The starting design is an antibody Fv modelled against a LexA repressor DNA-binding domain-containing protein from the FCB group of bacteria. Its heavy-chain loops lie along a target helix and the neighbouring strand, while the third light-chain loop meets the end of that helix. Every structure and outcome here is an unverified computational prediction, with nothing measured.

Target sequence: MATTLSEDEKTILRYMIDLEDRGSEWPPARRIVTGTAIGSLRVEALLSTLALRGFVAAHPNLDEDPRYSVTSSGRQTLFKGGS

Starting design: VH: QVQLVQSGAEVKKPGSSVKVSCKASGGFSRINLIGWVRQAPGQGLEWVGSVVPLYGITNYARKFQGRVTITADKSSNIAYMELTSLRFEDTAVYYCARQDVSFVKTKSDVQRIITEVWGQGTTVTVSS VL: QSALTQPPSASGSPGQSVTISCTGTYNDIGGGNSVSWYQQHAGKVPKLMIFEVSRRQSGVPDRFSGSKSGNTASLTVSGLQAEDEADYYCSSFNQLDLTYVFGGGTKLTVL

Backbone model:
């Protein structure tokens, strides 16, 4: 379980964790784009690969884009590699 | 009920290239992976590479780096694997496999669900 | 990429249990890589049976189970039936780079 997260991946995970720890609703990709100032296409691609890697979960929304949360594995990989 | 249908058998000469297609019956999703796996006659399974179709993100086995290109066309729902500089040992059945990842909330957990479907295989024979 | 080591064959009588091993490195098995097991009947395409070490794919009987200890993953087939005769492959998924590696395969014979 290496910690070779890119700086953008770390920024995304930290932002999502901060929201969750404050009790906020799980964000859609557009909220993460705004909150991290990372480009829309890159955020969507990274969320997809983070989900495939098991570090985020994607929650379907009937009429909207999915909402994303950080898995326990995702939290672990971020803190193990240093914040 | 996603199905993967691959292109037909190919006979190729050494040094040439082959491009195998894999058509999915449904559209590509945000969280899916199309992988390519080959099996030489009488041999085991060997991973070649994969693509995240909506974003074009590819990963290749080190053995094939430099000779393989995997792509996906979102509008046609077709993934492709092209292998160049063919050798006799590239003779194999080439499979595409689609993995879809989804998540379901149970009582206190988020559980990862994986659905995986394989194409019928494409026989590539490299012969002089 | 390192190969995963499986015994080339295994056998058992109907009703018995058979365990197939899959040994790799720490980076392949022992760490946190997702280990899967595939079944392939002669002339057929492979079928995913177990993923994430121990989770059964939908429709797979619960007599198929997976586990790991150290750098070795195991597939156990209990209550062995004639239709279980097939080739079995382990695979490891590296979460770092989204890459896979397969074991060499085990031919399971039901006596």
């Amino acid at each position: 379980m290496a910690t070779t997260l890119s700086e953008d991946e770390k920024t995304i995970l930290r932002y999502m964790i901060d929201l969750e720890d404050r009790g906020s609703e799980w964000p859609p990709a557009r909220r993460i784009v705004t909150g991290t100032a990372i480009g829309s296409l890159r955020v969507e691609a990274l969320l997809s690969t983070l989900a495939l890697r098991g570090f985020v979960a994607a929650h379907p929304n009937l009429d909207e884009d999915p909402r994303y949360s950080v898995t326990s594995s995702g939290r672990q990989t971020l803190f193990k590699g240093g914040s | 009920q996603v199905q993967l249908v691959q292109s037909g058998a190919e006979v190729k000469k050494p040094g040439s290239s082959v491009k195998v297609s894999c058509k999915a019956s449904g559209g590509f999703s945000r969280i899916n992976l199309i992988g390519w796996v080959r099996q030489a006659p009488g041999q085991g399974l060997e991973w070649v590479g994969s693509v995240v179709p909506l974003y074009g993100i590819t990963n290749y086995a080190r053995k094939f780096q430099g000779r393989v290109t995997i792509t996906a066309d979102k509008s046609s729902n077709i993934a492709y694997m092209e292998l160049t500089s063919l050798r006799f040992e590239d003779t194999a059945v080439y499979y595409c496999a689609r993995q879809d990842v989804s998540f379901v909330k149970t009582k206190s957990d988020v559980q990862r669900i994986i659905t995986e479907v394989w194409g019928q295989g494409t026989t590539v024979t490299v012969s002089s | 990429q390192s190969a995963l080591t499986q015994p080339p064959s295994a056998s058992g009588s109907p009703g018995q249990s058979v365990t197939i091993s899959c040994t790799g490195t720490y980076n392949d098995i022992g760490g946190g890589n997702s280990v899967s097991w595939y079944q392939q009947h002669a002339g057929k395409v492979p079928k995913l049976m177990i993923f994430e070490v121990s989770r059964r794919q939908s429709g797979v009987p619960d007599r198929f189970s997976g586990s790991k200890s150290g750098n070795t993953a195991s597939l156990t087939v209990s209550g062995l039936q004639a239709e279980d005769e097939a080739d079995y492959y382990c695979s490891s998924f590296n979460q770092l780079d989204l890459t896979y590696v397969f074991g060499g395969g085990t031919k399971l014979t039901v006596l």

Residues are numbered sequentially along each chain, without an antibody numbering scheme. Heavy-chain Tyr55 rests on the target helix from Leu41 to Ser48, and heavy-chain Ile31, Leu33 and Val52 gather around the target's Leu52. Heavy-chain Phe103 and Val110 reach the strand, and light-chain Gln95 and Leu98 meet the target's Arg53.

The first trial changes heavy-chain arginine 30 to asparagine and arginine 112 to phenylalanine. Against the starting design, this variant is probably a far weaker binder. Arg30 had a salt bridge to the target's Asp65 and a backbone hydrogen bond to Ser48, while Arg112 bonded to the backbone of the target's Leu52. Losing either arginine could matter, but the model cannot place the variant reliably.

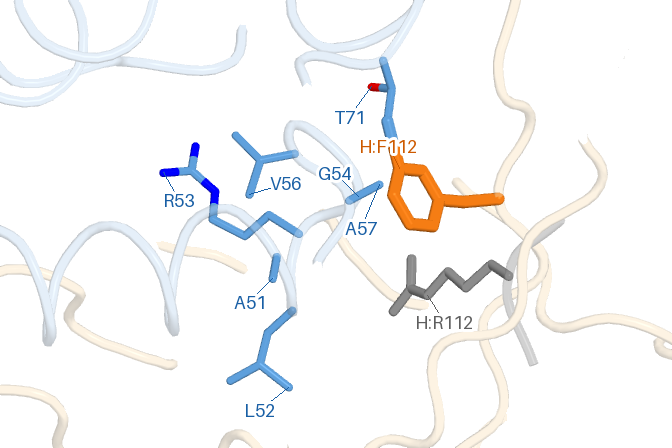
Heavy-chain arginine 112 to phenylalanine near the target's Leu52 and Gly54, with the old side chain gray, the new one orange and target residues blue. Throughout, dashed lines are the polar contacts of just the one model drawn; some don't hold up in repeat predictions, and the text doesn't count them.

Heavy-chain phenylalanine 103 to tyrosine, with light-chain leucine 98 to glycine: a far worse binder, by prediction. Phe103 sat against the target's Ala51, Ala57 and Ala58, and Leu98 against Thr49, Leu52 and Arg53. A hydroxyl may fit poorly among alanines, and glycine removes a side chain altogether, but no dependable pose emerges to check either idea.

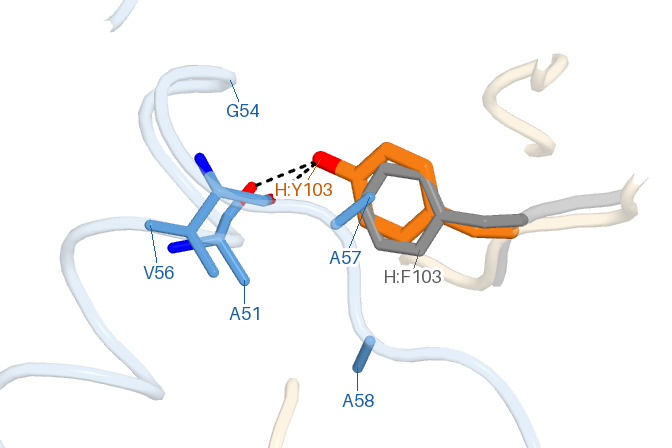
Heavy-chain phenylalanine 103 to tyrosine, beside the target's Ala51, Ala57 and Ala58.

In this model, heavy-chain isoleucine 57 to phenylalanine appears to leave the antibody worse at binding. Ile57 touched the target's Thr49. The ring may be too bulky there, though the variant's placement is uncertain.

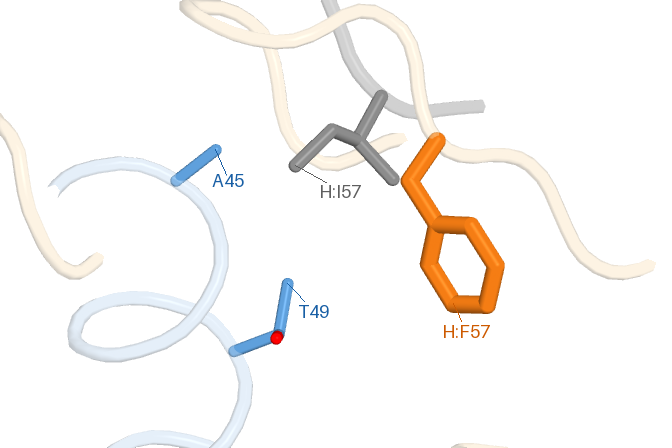
Heavy-chain isoleucine 57 to phenylalanine, near the target's Ala45 and Thr49.

Changing heavy-chain leucine 33 to tyrosine and light-chain glycine 32 to alanine probably gives a much weaker binder. Leu33 leaned on the target's Leu52, while Gly32 had no lasting contact. Crowding or a distorted loop could be responsible, but the pose is again too uncertain to tell.

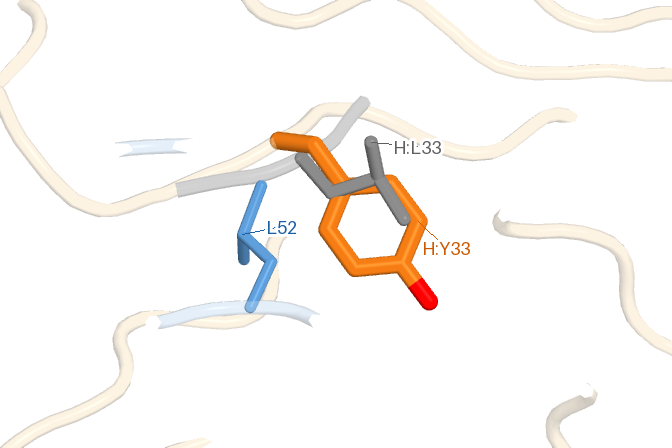
Heavy-chain leucine 33 to tyrosine, beside the target's Leu52.

Heavy-chain isoleucine 31 to leucine, with tyrosine 55 to phenylalanine: better predicted binding, making this the current lead. Position 31 moves from the target's Ala51 and Leu52 to Ala58. Phe55 keeps the target's Glu44, Ala45 and Ser48 but loses Leu41. Heavy-chain Val101 also takes over from Leu33 against the target's Leu52. The hydrophobic surfaces may now fit better, though neither mutation can take sole credit.

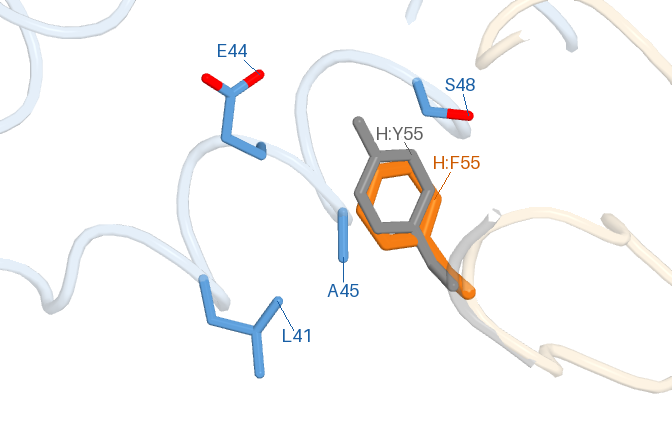
Heavy-chain tyrosine 55 to phenylalanine, along the target's Leu41, Glu44, Ala45 and Ser48.

Heavy-chain leucine 33 to serine and light-chain glutamine 95 to asparagine together appear to worsen binding in the model. Position 33 loses its faint contact with the target's Leu52. Asn95 preserves the hydrogen bonding to the target's Arg53, but lies against that residue instead of Phe55. Shorter side chains may leave gaps at either site, so the lead stands.

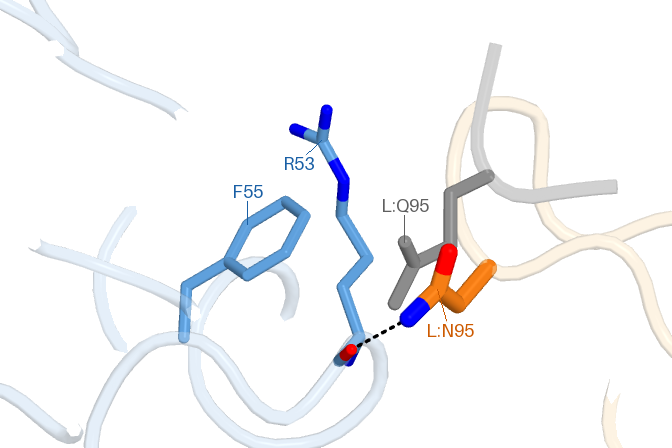
Light-chain glutamine 95 to asparagine, beside the target's Arg53 and Phe55.

With heavy-chain valine 110 to phenylalanine and light-chain leucine 96 to phenylalanine, the variant is probably stronger than the current lead, and replaces it. Val110 reached only the target's His59, whereas Phe110 also covers Trp26 and Ala57. Leu96 merely grazed the target's Thr4, whereas Phe96 meets Thr3 and Phe55 and bonds through its backbone to Arg53. Heavy-chain Phe103 gains the target's Val56, and heavy-chain Asp109 now hydrogen-bonds to the target's Ser72. The broader interface plausibly explains the gain.

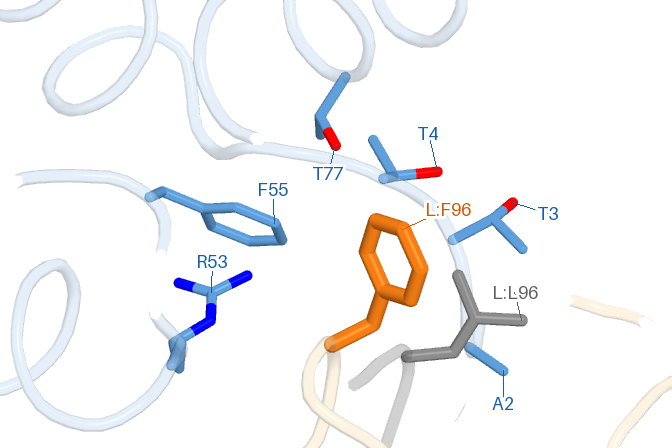
Light-chain leucine 96 to phenylalanine, among the target's Thr3, Thr4, Arg53 and Phe55.

Light-chain leucine 98 to methionine: a better predicted binder, and the new lead. By this point Leu98 touched the target's Thr49 and Arg53, but no longer Leu52. Methionine reaches all of them, perhaps because its longer, flexible side chain follows the helix more closely.

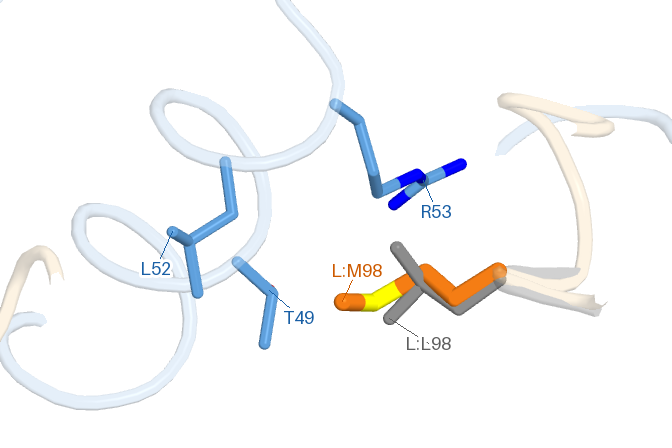
Light-chain leucine 98 to methionine, against the target's Thr49, Leu52 and Arg53.

In the model, heavy-chain valine 101 to leucine appears to leave the antibody a poorer binder. Both side chains touch the target's Leu52, so the contacts do not explain the drop. Valine stays.

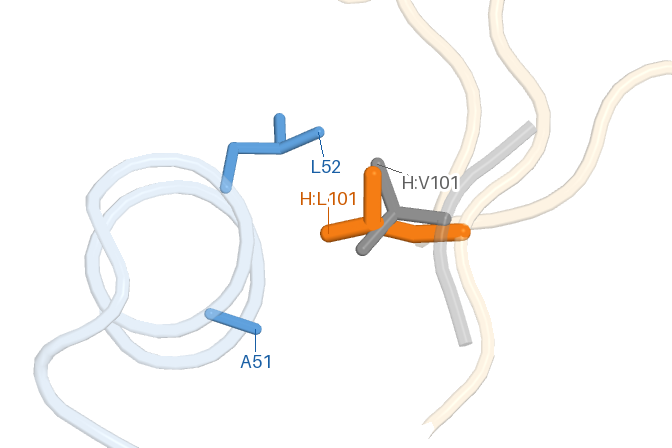
Heavy-chain valine 101 to leucine, near the target's Ala51 and Leu52.

Compared with the current lead, the heavy-chain leucine 31 to alanine variant is probably weaker. Contact shifts from the target's Ala58 to Leu62, and a lone methyl group presumably fills less of the space that leucine occupied.

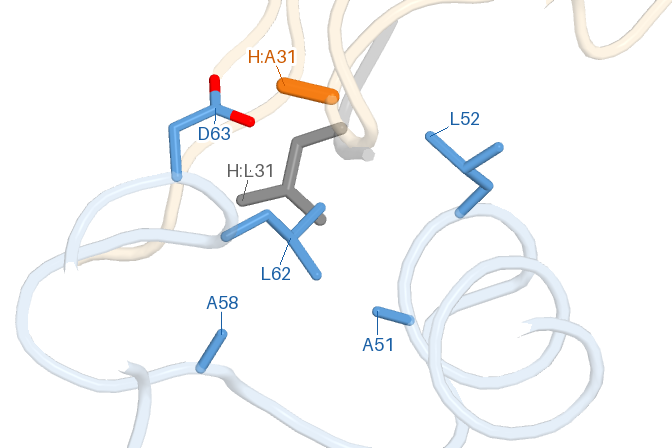
Heavy-chain leucine 31 to alanine, with the target's Ala58 and Leu62 nearby.

Heavy-chain arginine 112 to glutamate, with light-chain phenylalanine 96 to methionine: worse predicted binding. Arg112 bonded to the target's Leu52 backbone and rested on Gly54, while glutamate only brushes that area. Met96 keeps the earlier contacts and adds the target's Thr4 and Leu5, although light-chain Gln95 loses a hydrogen bond to the target's Ser73. Suspicion falls on glutamate, which cannot donate a hydrogen bond to a backbone carbonyl, but it is not tested alone.

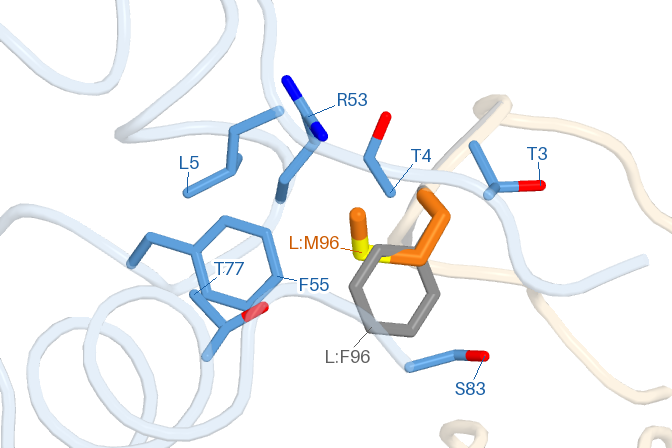
Light-chain phenylalanine 96 to methionine, near the target's Thr3, Thr4, Leu5 and Phe55.

Heavy-chain phenylalanine 55 to tyrosine and phenylalanine 110 to tyrosine appear to leave modelled binding about the same. Position 55, which has regained the target's Leu41, covers the same helix face with either ring. Position 110 keeps the target's Trp26, Ala57 and His59. Both sites seem to tolerate a hydroxyl, and the lead keeps its phenylalanines.

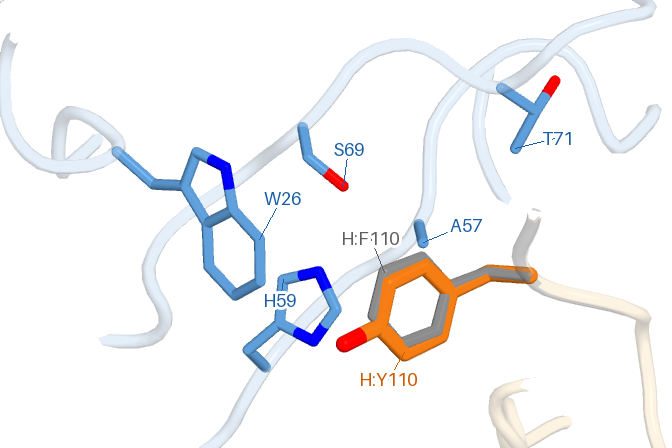
Heavy-chain phenylalanine 110 to tyrosine, beside the target's Trp26, Ala57 and His59.

The heavy-chain aspartate 109 to tyrosine variant is probably weaker than the current lead. Aspartate hydrogen-bonded to the side chain and backbone of the target's Ser72, while tyrosine finds no stable partner. Heavy-chain Phe103 and Phe110 also lose the target's Val56 and Ala57, respectively. New contacts with the target's Tyr68 and Thr77 apparently fail to compensate.

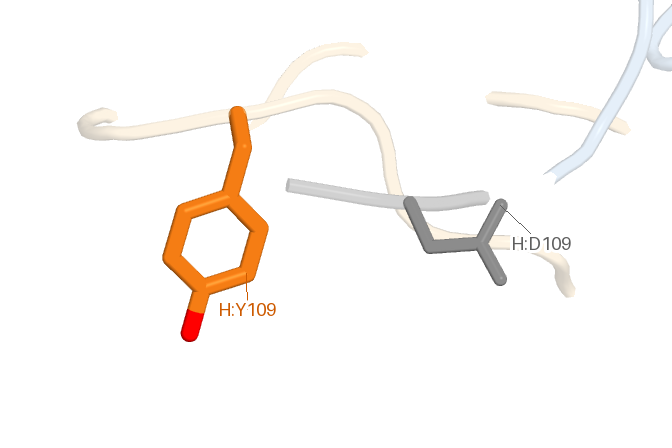
Heavy-chain aspartate 109 to tyrosine, with the old binder laid onto the new pose and no target residue close enough to draw.

Light-chain phenylalanine 96 to glutamate: essentially no change in predicted binding, so the lead stands. Glutamate trades the target's Thr3 and Phe55 for Thr4 but keeps the backbone hydrogen bond to Arg53, while light-chain Gln95 loses its packing on that arginine. The ring at position 96 therefore seems dispensable, hinting that the earlier gain owed more to heavy-chain Phe110 or the backbone bond.

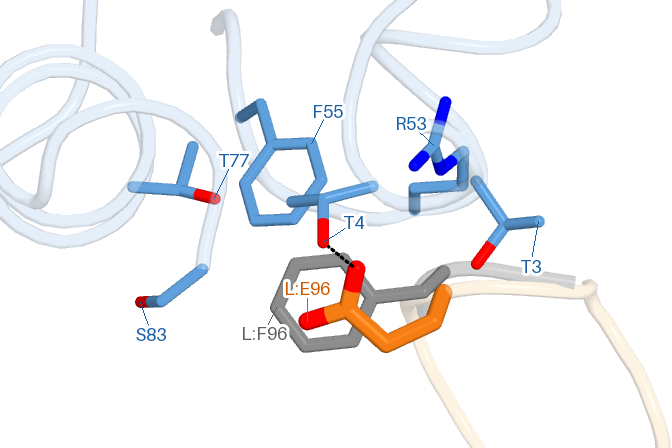
Light-chain phenylalanine 96 to glutamate, near the target's Thr3, Thr4, Arg53 and Phe55.

In this model, heavy-chain aspartate 109 to alanine appears to weaken binding. As with tyrosine, the bonds to the target's Ser72 vanish, along with the neighbouring packing on Val56 and Ala57. Since large and small replacements both fall short, aspartate's hydrogen bonding probably helps hold this loop in place.

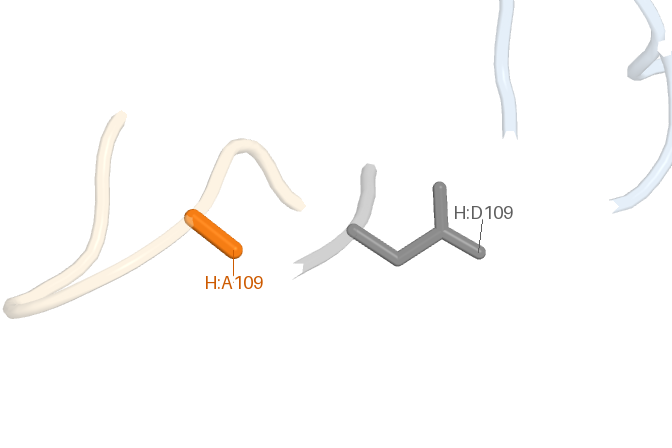
Heavy-chain aspartate 109 to alanine, with the old binder overlaid on the new pose and no target residue near enough to show.

The best design overall carries heavy-chain Leu31, Phe55 and Phe110 with light-chain Phe96 and Met98. It is predicted to bind far better than the starting design, and the model is confident of its interface.

Final design: VH: QVQLVQSGAEVKKPGSSVKVSCKASGGFSRLNLIGWVRQAPGQGLEWVGSVVPLFGITNYARKFQGRVTITADKSSNIAYMELTSLRFEDTAVYYCARQDVSFVKTKSDFQRIITEVWGQGTTVTVSS VL: QSALTQPPSASGSPGQSVTISCTGTYNDIGGGNSVSWYQQHAGKVPKLMIFEVSRRQSGVPDRFSGSKSGNTASLTVSGLQAEDEADYYCSSFNQFDMTYVFGGGTKLTVL

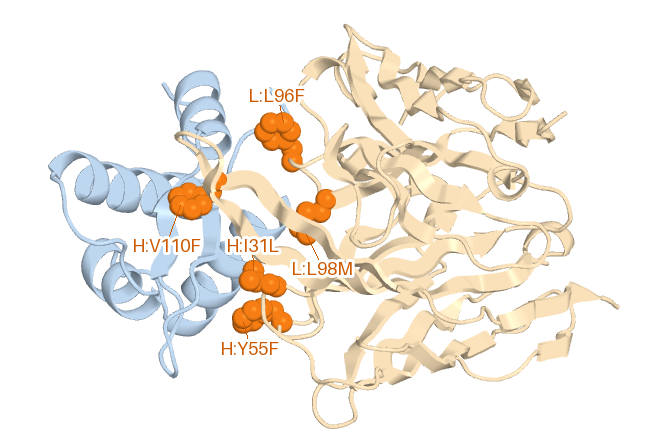
The whole final complex, with the target pale blue, the binder pale orange and side chains that differ from the start as orange spheres.

The predictions favor closely fitted, nonpolar side chains along the target helix: heavy-chain Ile57 on Thr49, heavy-chain Val101 on Leu52, and light-chain Met98 spanning Thr49 to Arg53. They favor heavy-chain Leu31 and Phe103 against the target's strand, and either phenylalanine or tyrosine at heavy-chain 55 and 110. Light-chain 96 looks permissive, with its backbone bond to the target's Arg53 surviving quite different side chains.

Among polar residues, the clearest preference is for heavy-chain Asp109 at the target's Ser72. Heavy-chain Arg30 and Arg112 and light-chain Gln95 also look worth keeping, though they were only changed alongside other residues. The same caveat applies to heavy-chain Leu33 and Phe103. The predictions argue against enlarging heavy-chain 57 or 101, shrinking heavy-chain 31, or giving up the hydrogen bonds at heavy-chain 109.